# Side-chain swaps in a minibinder against a Pseudomonas DUF4224 protein

The target, a DUF4224 domain-containing protein from Pseudomonas (possibly just one domain of it): MEAEILSDDELADLTGYKHRAHQRKWLKDRNWVFIESRGGRPLVGRMFARMKLGMVSPTIADPNPPPTRPAWTPDYSRVN

The starting design, a 69-residue helical minibinder: SPEAQEILETMQDIIRELERKGKTRAARRERANYRYVRRAFREYSGPGLAMAIQMALHLAHRAMLIANQ

Modelled complex:
Amino acid sequence: MEAEILSDDELADLTGYKHRAHQRKWLKDRNWVFIESRGGRPLVGRMFARMKLGMVSPTIADPNPPPTRPAWTPDYSRVN
Amino acid sequence: SPEAQEILETMQDIIRELERKGKTRAARRERANYRYVRRAFREYSGPGLAMAIQMALHLAHRAMLIANQ
Repeated sequence: MEAEILSDDELADLTGYKHRAHQRKWLKDRNWVFIESRGGRPLVGRMFARMKLGMVSPTIADPNPPPTRPAWTPDYSRVN
Repeated sequence: SPEAQEILETMQDIIRELERKGKTRAARRERANYRYVRRAFREYSGPGLAMAIQMALHLAHRAMLIANQ
């Protein structure tokens, strides 16, 4: 199973910086969704990164979806 | 999953920071989010777990921004 959080190497490739403070600034300046672990490491979701970088279908209506309680919910009548 | 555990731990830290700053309503909401996310991490696997992780990161990010205000 592929990791769901970007690795340190992937963060460096994405941001161009190996230092965590520079990585966090890069992400903040570009409105990326991330959280900071105790070591200051930015935890960035792989799915979010793919969407943000335009690696998803061009049929998405909004490249910056609203930060709301998600449309994803546990609805057993509609989930397979 | 080590990733799920790290996310849950980070959410707890954000809740403590919200409480420390007296942001009681936000802390209460994020405790509810934490319980929901923890349950989702137990109930789903494979693609469902991947989606739950992304949801958790979005919720925790918003809470982190509030904690930093």

The site on the target includes strand residues Ile35, Glu36, Ser37, Arg41 and Leu43, loop residues Ala3 to Ile5 and Trp32 to Phe34, and a helical stretch around Met47. The binder meets it mainly with helices 1 and 3. From helix 1, Glu3 lies against the target's N-terminal loop and Asp13 forms a salt bridge with target Arg38. From helix 3, Leu57, Ala60 and Met64 gather around target Ile35.

Structures and outcomes here are computed rather than measured, with effects on binding read from the quality of each predicted interface. Each variant carries one swap in the binder and is compared with the incumbent, the best design so far.

## Methionine 64 to glutamine

With methionine 64 changed to glutamine, the modelled interaction gets stronger. Met64, in helix 3, packs against target Ile35. Gln64 keeps that contact, reaches target Glu36 and hydrogen-bonds to its backbone. Glutamine has similar length to methionine but ends in an amide, which probably suits the exposed backbone of this strand. Although binder His58 loses contact with target Phe48, the variant becomes the incumbent.

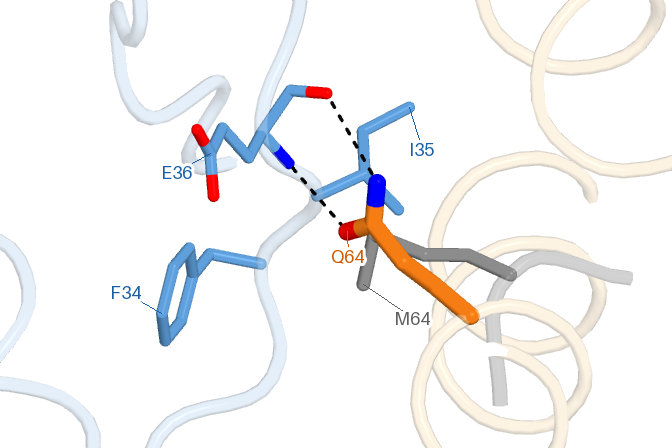
Methionine 64 (gray) to glutamine (orange), with target Phe34, Ile35 and Glu36 in blue. The close-ups each come from a single predicted structure, whose polar contacts are dashed; a bond that most other predictions lack is treated as absent in the text.

## Leucine 59 to valine

Changing leucine 59 to valine lowers computed binding. Leu59, in helix 3, has no consistent contact with the target, whereas Val59 touches target Trp72 and the binder sits differently. Valine branches close to the backbone and suits a helix less well than leucine, which may outweigh the added contact. Leu59 stays.

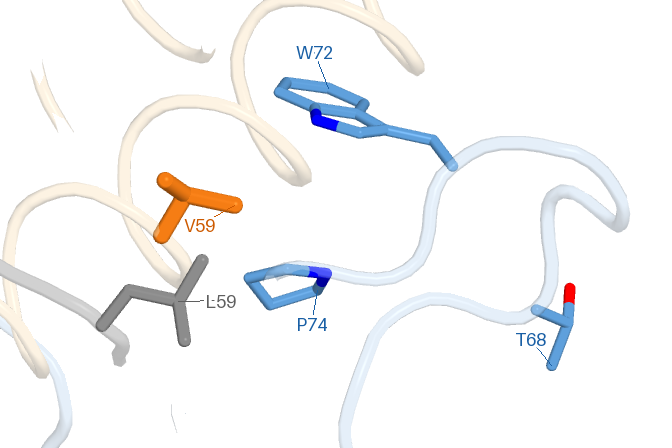
Leucine 59 to valine, with target Thr68, Trp72 and Pro74.

## Histidine 61 to arginine

The swap of histidine 61 to arginine is strongly disfavored by the calculation. Both side chains pack against target Val33 and Phe34 and hydrogen-bond to the Phe34 backbone, and binder His58 even gains a contact with target Tyr76. These contacts do not explain the drop. Possibly a compact ring fits here better than a long, flexible, charged chain. The incumbent keeps His61.

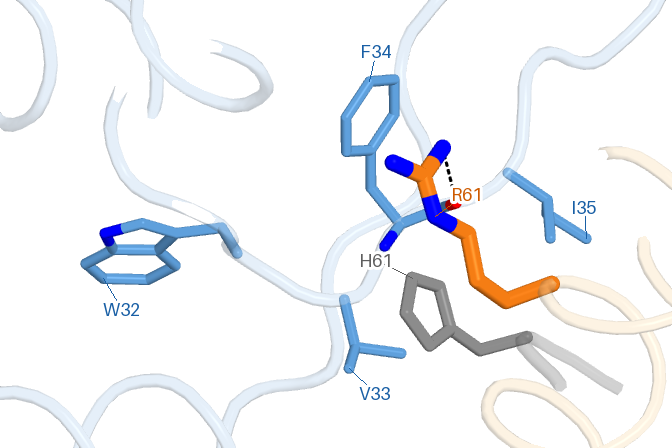
Histidine 61 to arginine, with target Trp32, Val33, Phe34 and Ile35.

## Isoleucine 53 to glutamate

Replacing isoleucine 53 with glutamate puts the variant far behind in the prediction. Ile53, in helix 3, rests against target Glu4. With Glu53 the complex cannot be placed reliably, so its contacts are unknown. Losing a hydrophobic side chain and setting a negative charge beside Glu4 are plausible causes, and the swap is dropped.

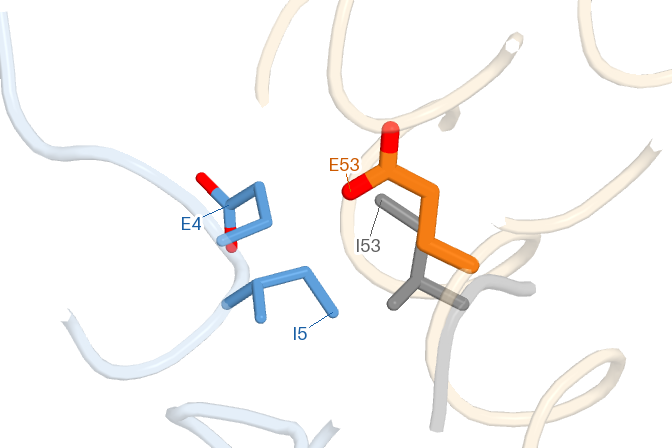
Isoleucine 53 to glutamate, with target Glu4 and Ile5.

## Glutamate 3 to phenylalanine

Computed binding falls sharply when glutamate 3 becomes phenylalanine. Binder Glu3 lies along target Ala3, Glu4 and Ile5 and hydrogen-bonds to the backbone of Glu4 and Ile5. Phe3 touches only Ile5, and its ring cannot replace those bonds. Binder Ala50 also loses target Glu4, and a new hydrogen bond from binder Ser1 to that residue apparently does not compensate. Glu3 is retained.

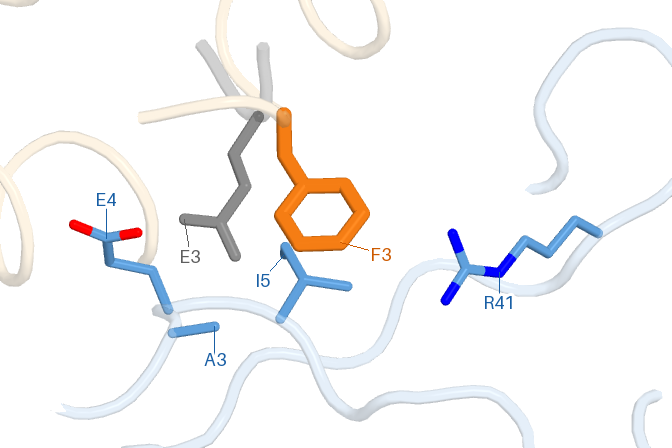
Glutamate 3 to phenylalanine, with target Ala3, Glu4, Ile5 and Arg41.

## Arginine 39 to leucine

Swapping arginine 39 to leucine is predicted to diminish binding. The position lies in helix 2, and neither side chain engages the target consistently. Any effect is presumably indirect, perhaps through the binder's own fold or charge. The incumbent stands.

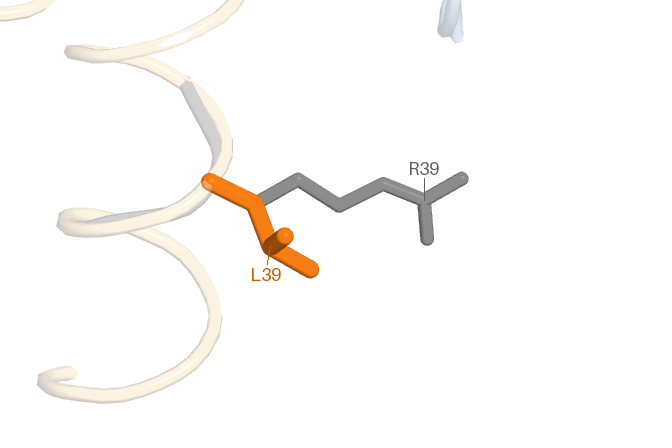
Arginine 39 to leucine, with the old binder superposed on the new pose and no target residue near enough to show.

## Alanine 40 to isoleucine

The variant with alanine 40 changed to isoleucine comes out behind in the prediction. Neither residue makes lasting contact with the target, so the interface offers no explanation. A larger, branched side chain may sit less comfortably in helix 2. Ala40 remains.

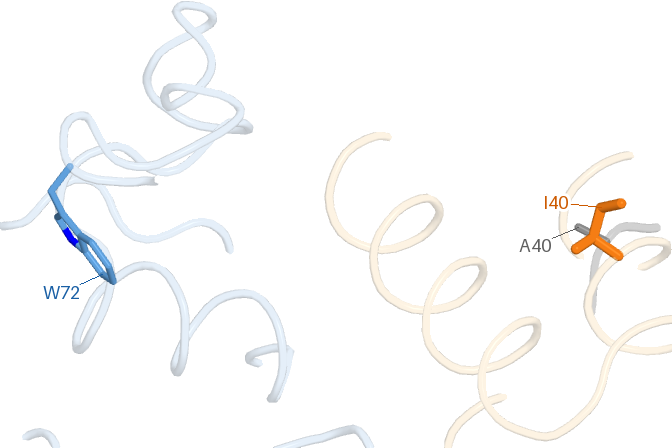
Alanine 40 to isoleucine, with target Trp72.

## Glutamate 3 to tryptophan

Changing glutamate 3 to tryptophan makes the modelled interaction much weaker. Trp3 packs against target Ile5, Arg41 and Leu43 but, like phenylalanine, gives up the backbone hydrogen bonds to Glu4 and Ile5. The binder shifts, breaking the incumbent's salt bridge from Glu6 to target Arg41 and its contact from Ala50 to target Glu4. Aromatic bulk seems a poor trade for those polar links, and the swap is discarded.

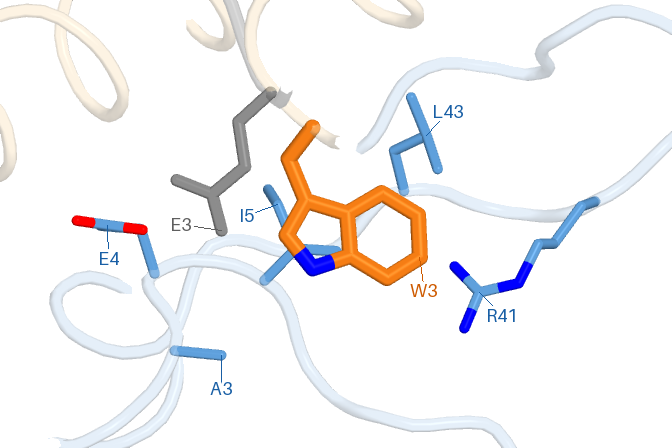
Glutamate 3 to tryptophan, with target Ala3, Glu4, Ile5, Arg41 and Leu43.

## Tyrosine 44 to glutamine

The swap of tyrosine 44 to glutamine is predicted to boost binding. It lies in the loop between helices 2 and 3, where neither side chain holds a regular contact with the target. The contacts leave the gain unexplained, though a smaller polar residue may suit the loop. Gln44 joins Gln64 in the new incumbent.

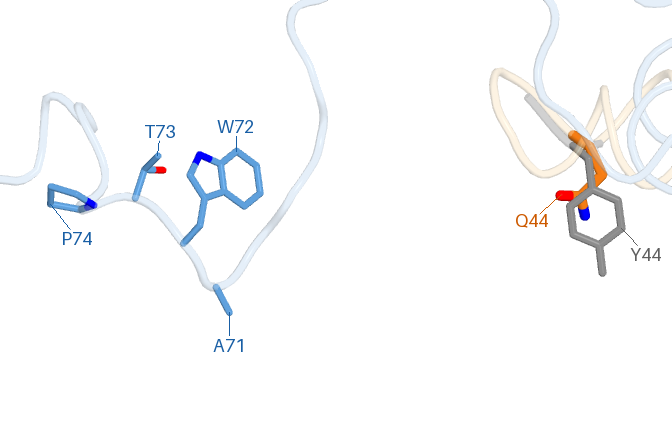
Tyrosine 44 to glutamine, with target Ala71, Trp72, Thr73 and Pro74.

## Glutamine 64 to leucine

When glutamine 64 becomes leucine, computed binding goes down steeply. Leu64 only grazes target Ile35 and loses both the packing and the backbone hydrogen bond at target Glu36. Elsewhere, binder Glu9 picks up target Arg38, while the salt bridge from binder Glu6 to target Arg41 disappears. Taken with the methionine result, this suggests that the position rewards reach and a polar tip over hydrophobicity alone. Gln64 stays.

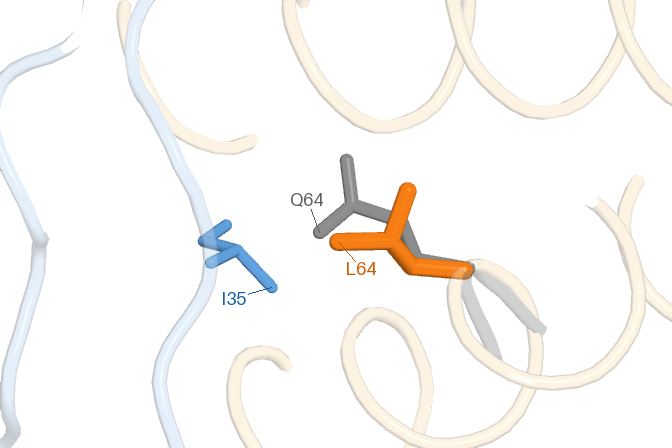
Glutamine 64 to leucine, with target Ile35 and the old binder superposed on the new pose.

## Histidine 58 to glutamine

Replacing histidine 58 with glutamine is favored by the calculation. Both residues pack against target Val33 from helix 3, so no new contact accounts for the difference. Glutamine is more flexible and generally more at home in a helix, which may help. This variant, carrying Gln44, Gln58 and Gln64, takes over as the incumbent.

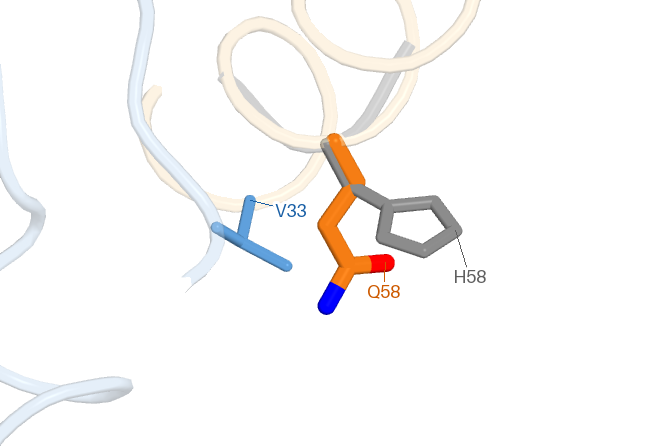
Histidine 58 to glutamine, with target Val33.

## Leucine 57 to phenylalanine

With leucine 57 changed to phenylalanine, the modelled interaction weakens greatly. Leu57 packs against target Ile5 and Ile35. Phe57 keeps both and adds Leu43, Val44 and Gly45, while binder Ile7 gains contact with target Ile5. However, binder Glu6 loses its hydrogen bond and packing with target Ser37, and binder Ala50 loses target Glu4. The ring probably takes up too much room for its neighbors to seat properly, a reminder that more contact need not mean a better fit. Leu57 is kept.

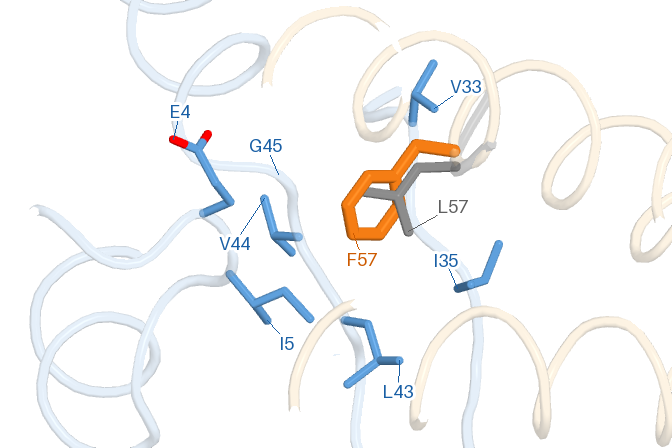
Leucine 57 to phenylalanine, with target residues including Ile5, Ile35, Leu43, Val44 and Gly45.

## Threonine 10 to alanine

Shortening threonine 10 to alanine is disfavored by the calculation. Thr10, in helix 1, touches target Ile35 and Ser37, while Ala10 reaches only Ile35. The hydrogen bond from binder Glu6 to Ser37 also goes, although binder Glu9 gains contact with target Arg38. Threonine's extra bulk likely helps seat the helix against the strand, and the incumbent retains it.

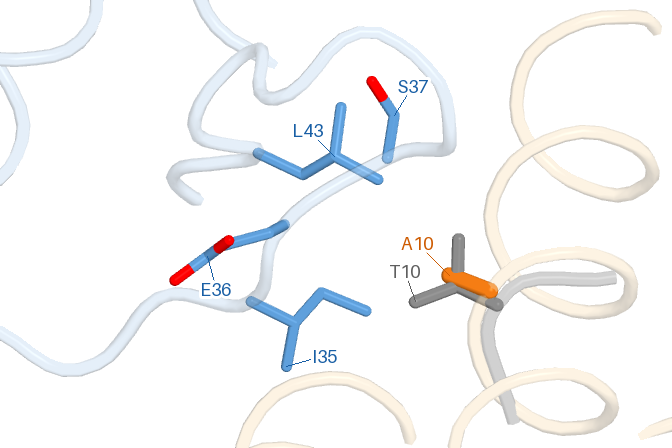
Threonine 10 to alanine, with target Ile35, Glu36, Ser37 and Leu43.

## Glutamate 3 to arginine

Computed binding goes down on changing glutamate 3 to arginine, though less than with the aromatic swaps. Arg3 contacts target Glu2 and Ile5 but brings a positive charge near target Arg41. It also lacks the backbone hydrogen bonds to Glu4 and Ile5. Every replacement tried here loses those bonds, making them the likeliest reason that glutamate is preferred. Glu3 stays.

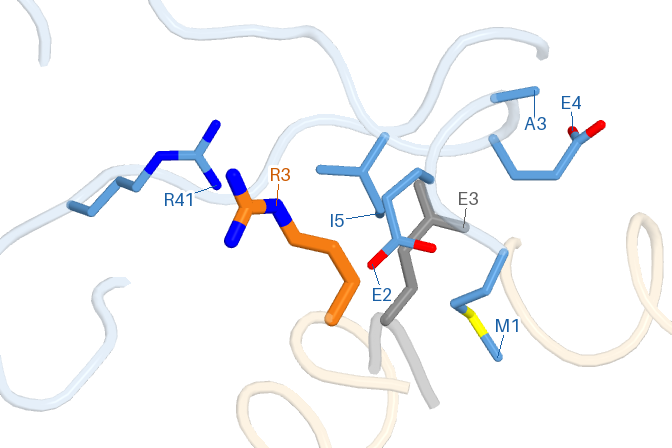
Glutamate 3 to arginine, with target residues including Glu2, Glu4, Ile5 and Arg41.

## Proline 47 to alanine

Swapping proline 47 to alanine leaves predicted binding about the same. At the start of helix 3, neither residue has a persistent contact with the target, and either appears acceptable. With no clear gain, the incumbent keeps Pro47.

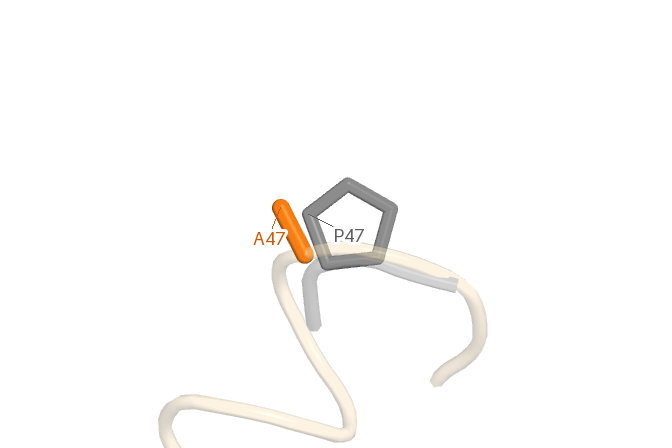
Proline 47 to alanine, with no target residue near enough to show.

## Isoleucine 7 to valine

The variant with isoleucine 7 changed to valine comes out roughly level in the prediction. Ile7, in helix 1, only brushes target Ile5 and Leu43, and Val7 brushes Ile5 alone. Trimming a methyl group from so marginal a contact seems to cost little. The incumbent is unchanged.

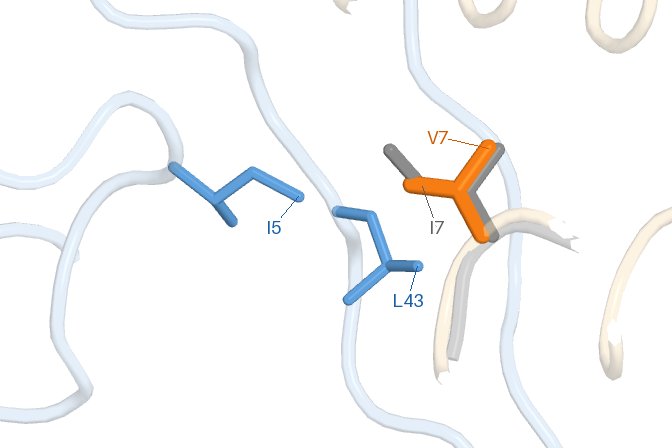
Isoleucine 7 to valine, with target Ile5 and Leu43.

## Isoleucine 53 to proline

Changing isoleucine 53 to proline is predicted to diminish binding severely. Pro53 touches target Ala3 instead of Glu4. Binder Glu3 and Ala50 also lose their packing against Glu4, and Glu3 loses its hydrogen bond to the target Ile5 backbone. Proline lacks the backbone NH that a helix needs and may distort helix 3. Together with the glutamate result, this suggests a need for a nonpolar side chain that also preserves the helix. Ile53 remains.

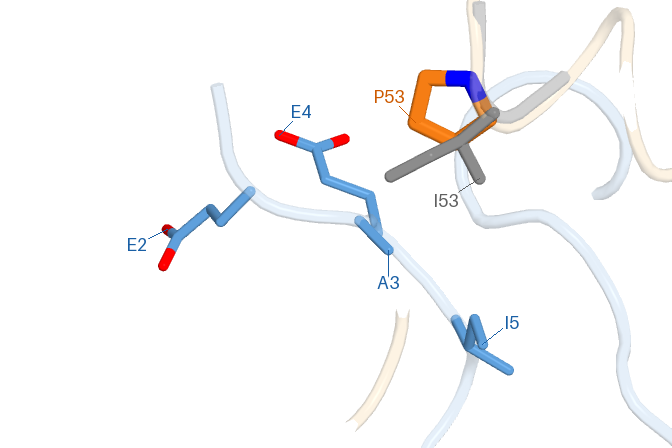
Isoleucine 53 to proline, with target Glu2, Ala3, Glu4 and Ile5.

## The resulting design

The best design combines methionine 64 to glutamine, tyrosine 44 to glutamine and histidine 58 to glutamine. It comes out far ahead of the starting design in the prediction, and its interface is modelled with confidence.

Its sequence is: SPEAQEILETMQDIIRELERKGKTRAARRERANYRYVRRAFREQSGPGLAMAIQMALQLAHRAQLIANQ

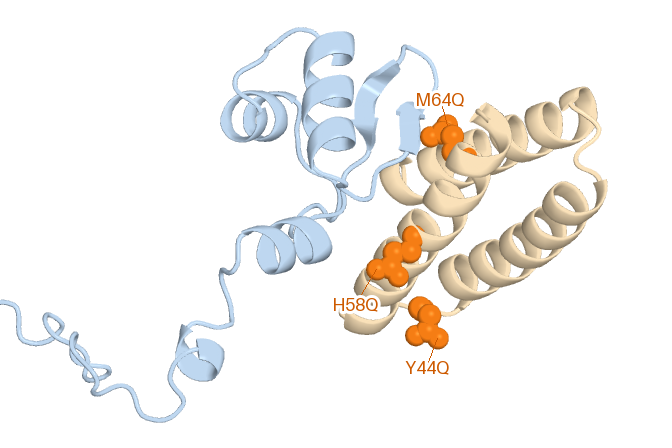
The whole final complex, with the target in pale blue, the binder in pale orange and the side chains that differ from the start as orange spheres.

## What this target wants from a binder

The predictions favor a closely fitted hydrophobic center flanked by side chains that hydrogen-bond to the target's backbone. At the center, binder Leu57 covers target Ile5 and Ile35, Thr10 and Ala60 also meet Ile35, and Ile53 rests against target Glu4. On one flank, the carboxylate of binder Glu3 suits the backbone of target Glu4 and Ile5. On the other, binder His61 bonds to the backbone of target Phe34, and the long, amide-tipped Gln64 to that of Glu36.

Binder Glu6 and Asp13 supply negative charges for target Arg41 and Arg38, although neither position was itself varied. Glutamine is also favored at binder positions 44 and 58, for reasons the contacts do not reveal, while positions 7 and 47 tolerate the modest swaps tried.

The calculations argue against aromatic or positive residues at binder position 3, a phenyl ring at 57, glutamate or proline at 53, arginine at 61, leucine at 64 and alanine at 10. They also disfavor the hydrophobic swaps tried at 39, 40 and 59, where the original residues have no regular contact with the target. Added contact appears to be worth little here when it comes at the expense of the polar links around the center.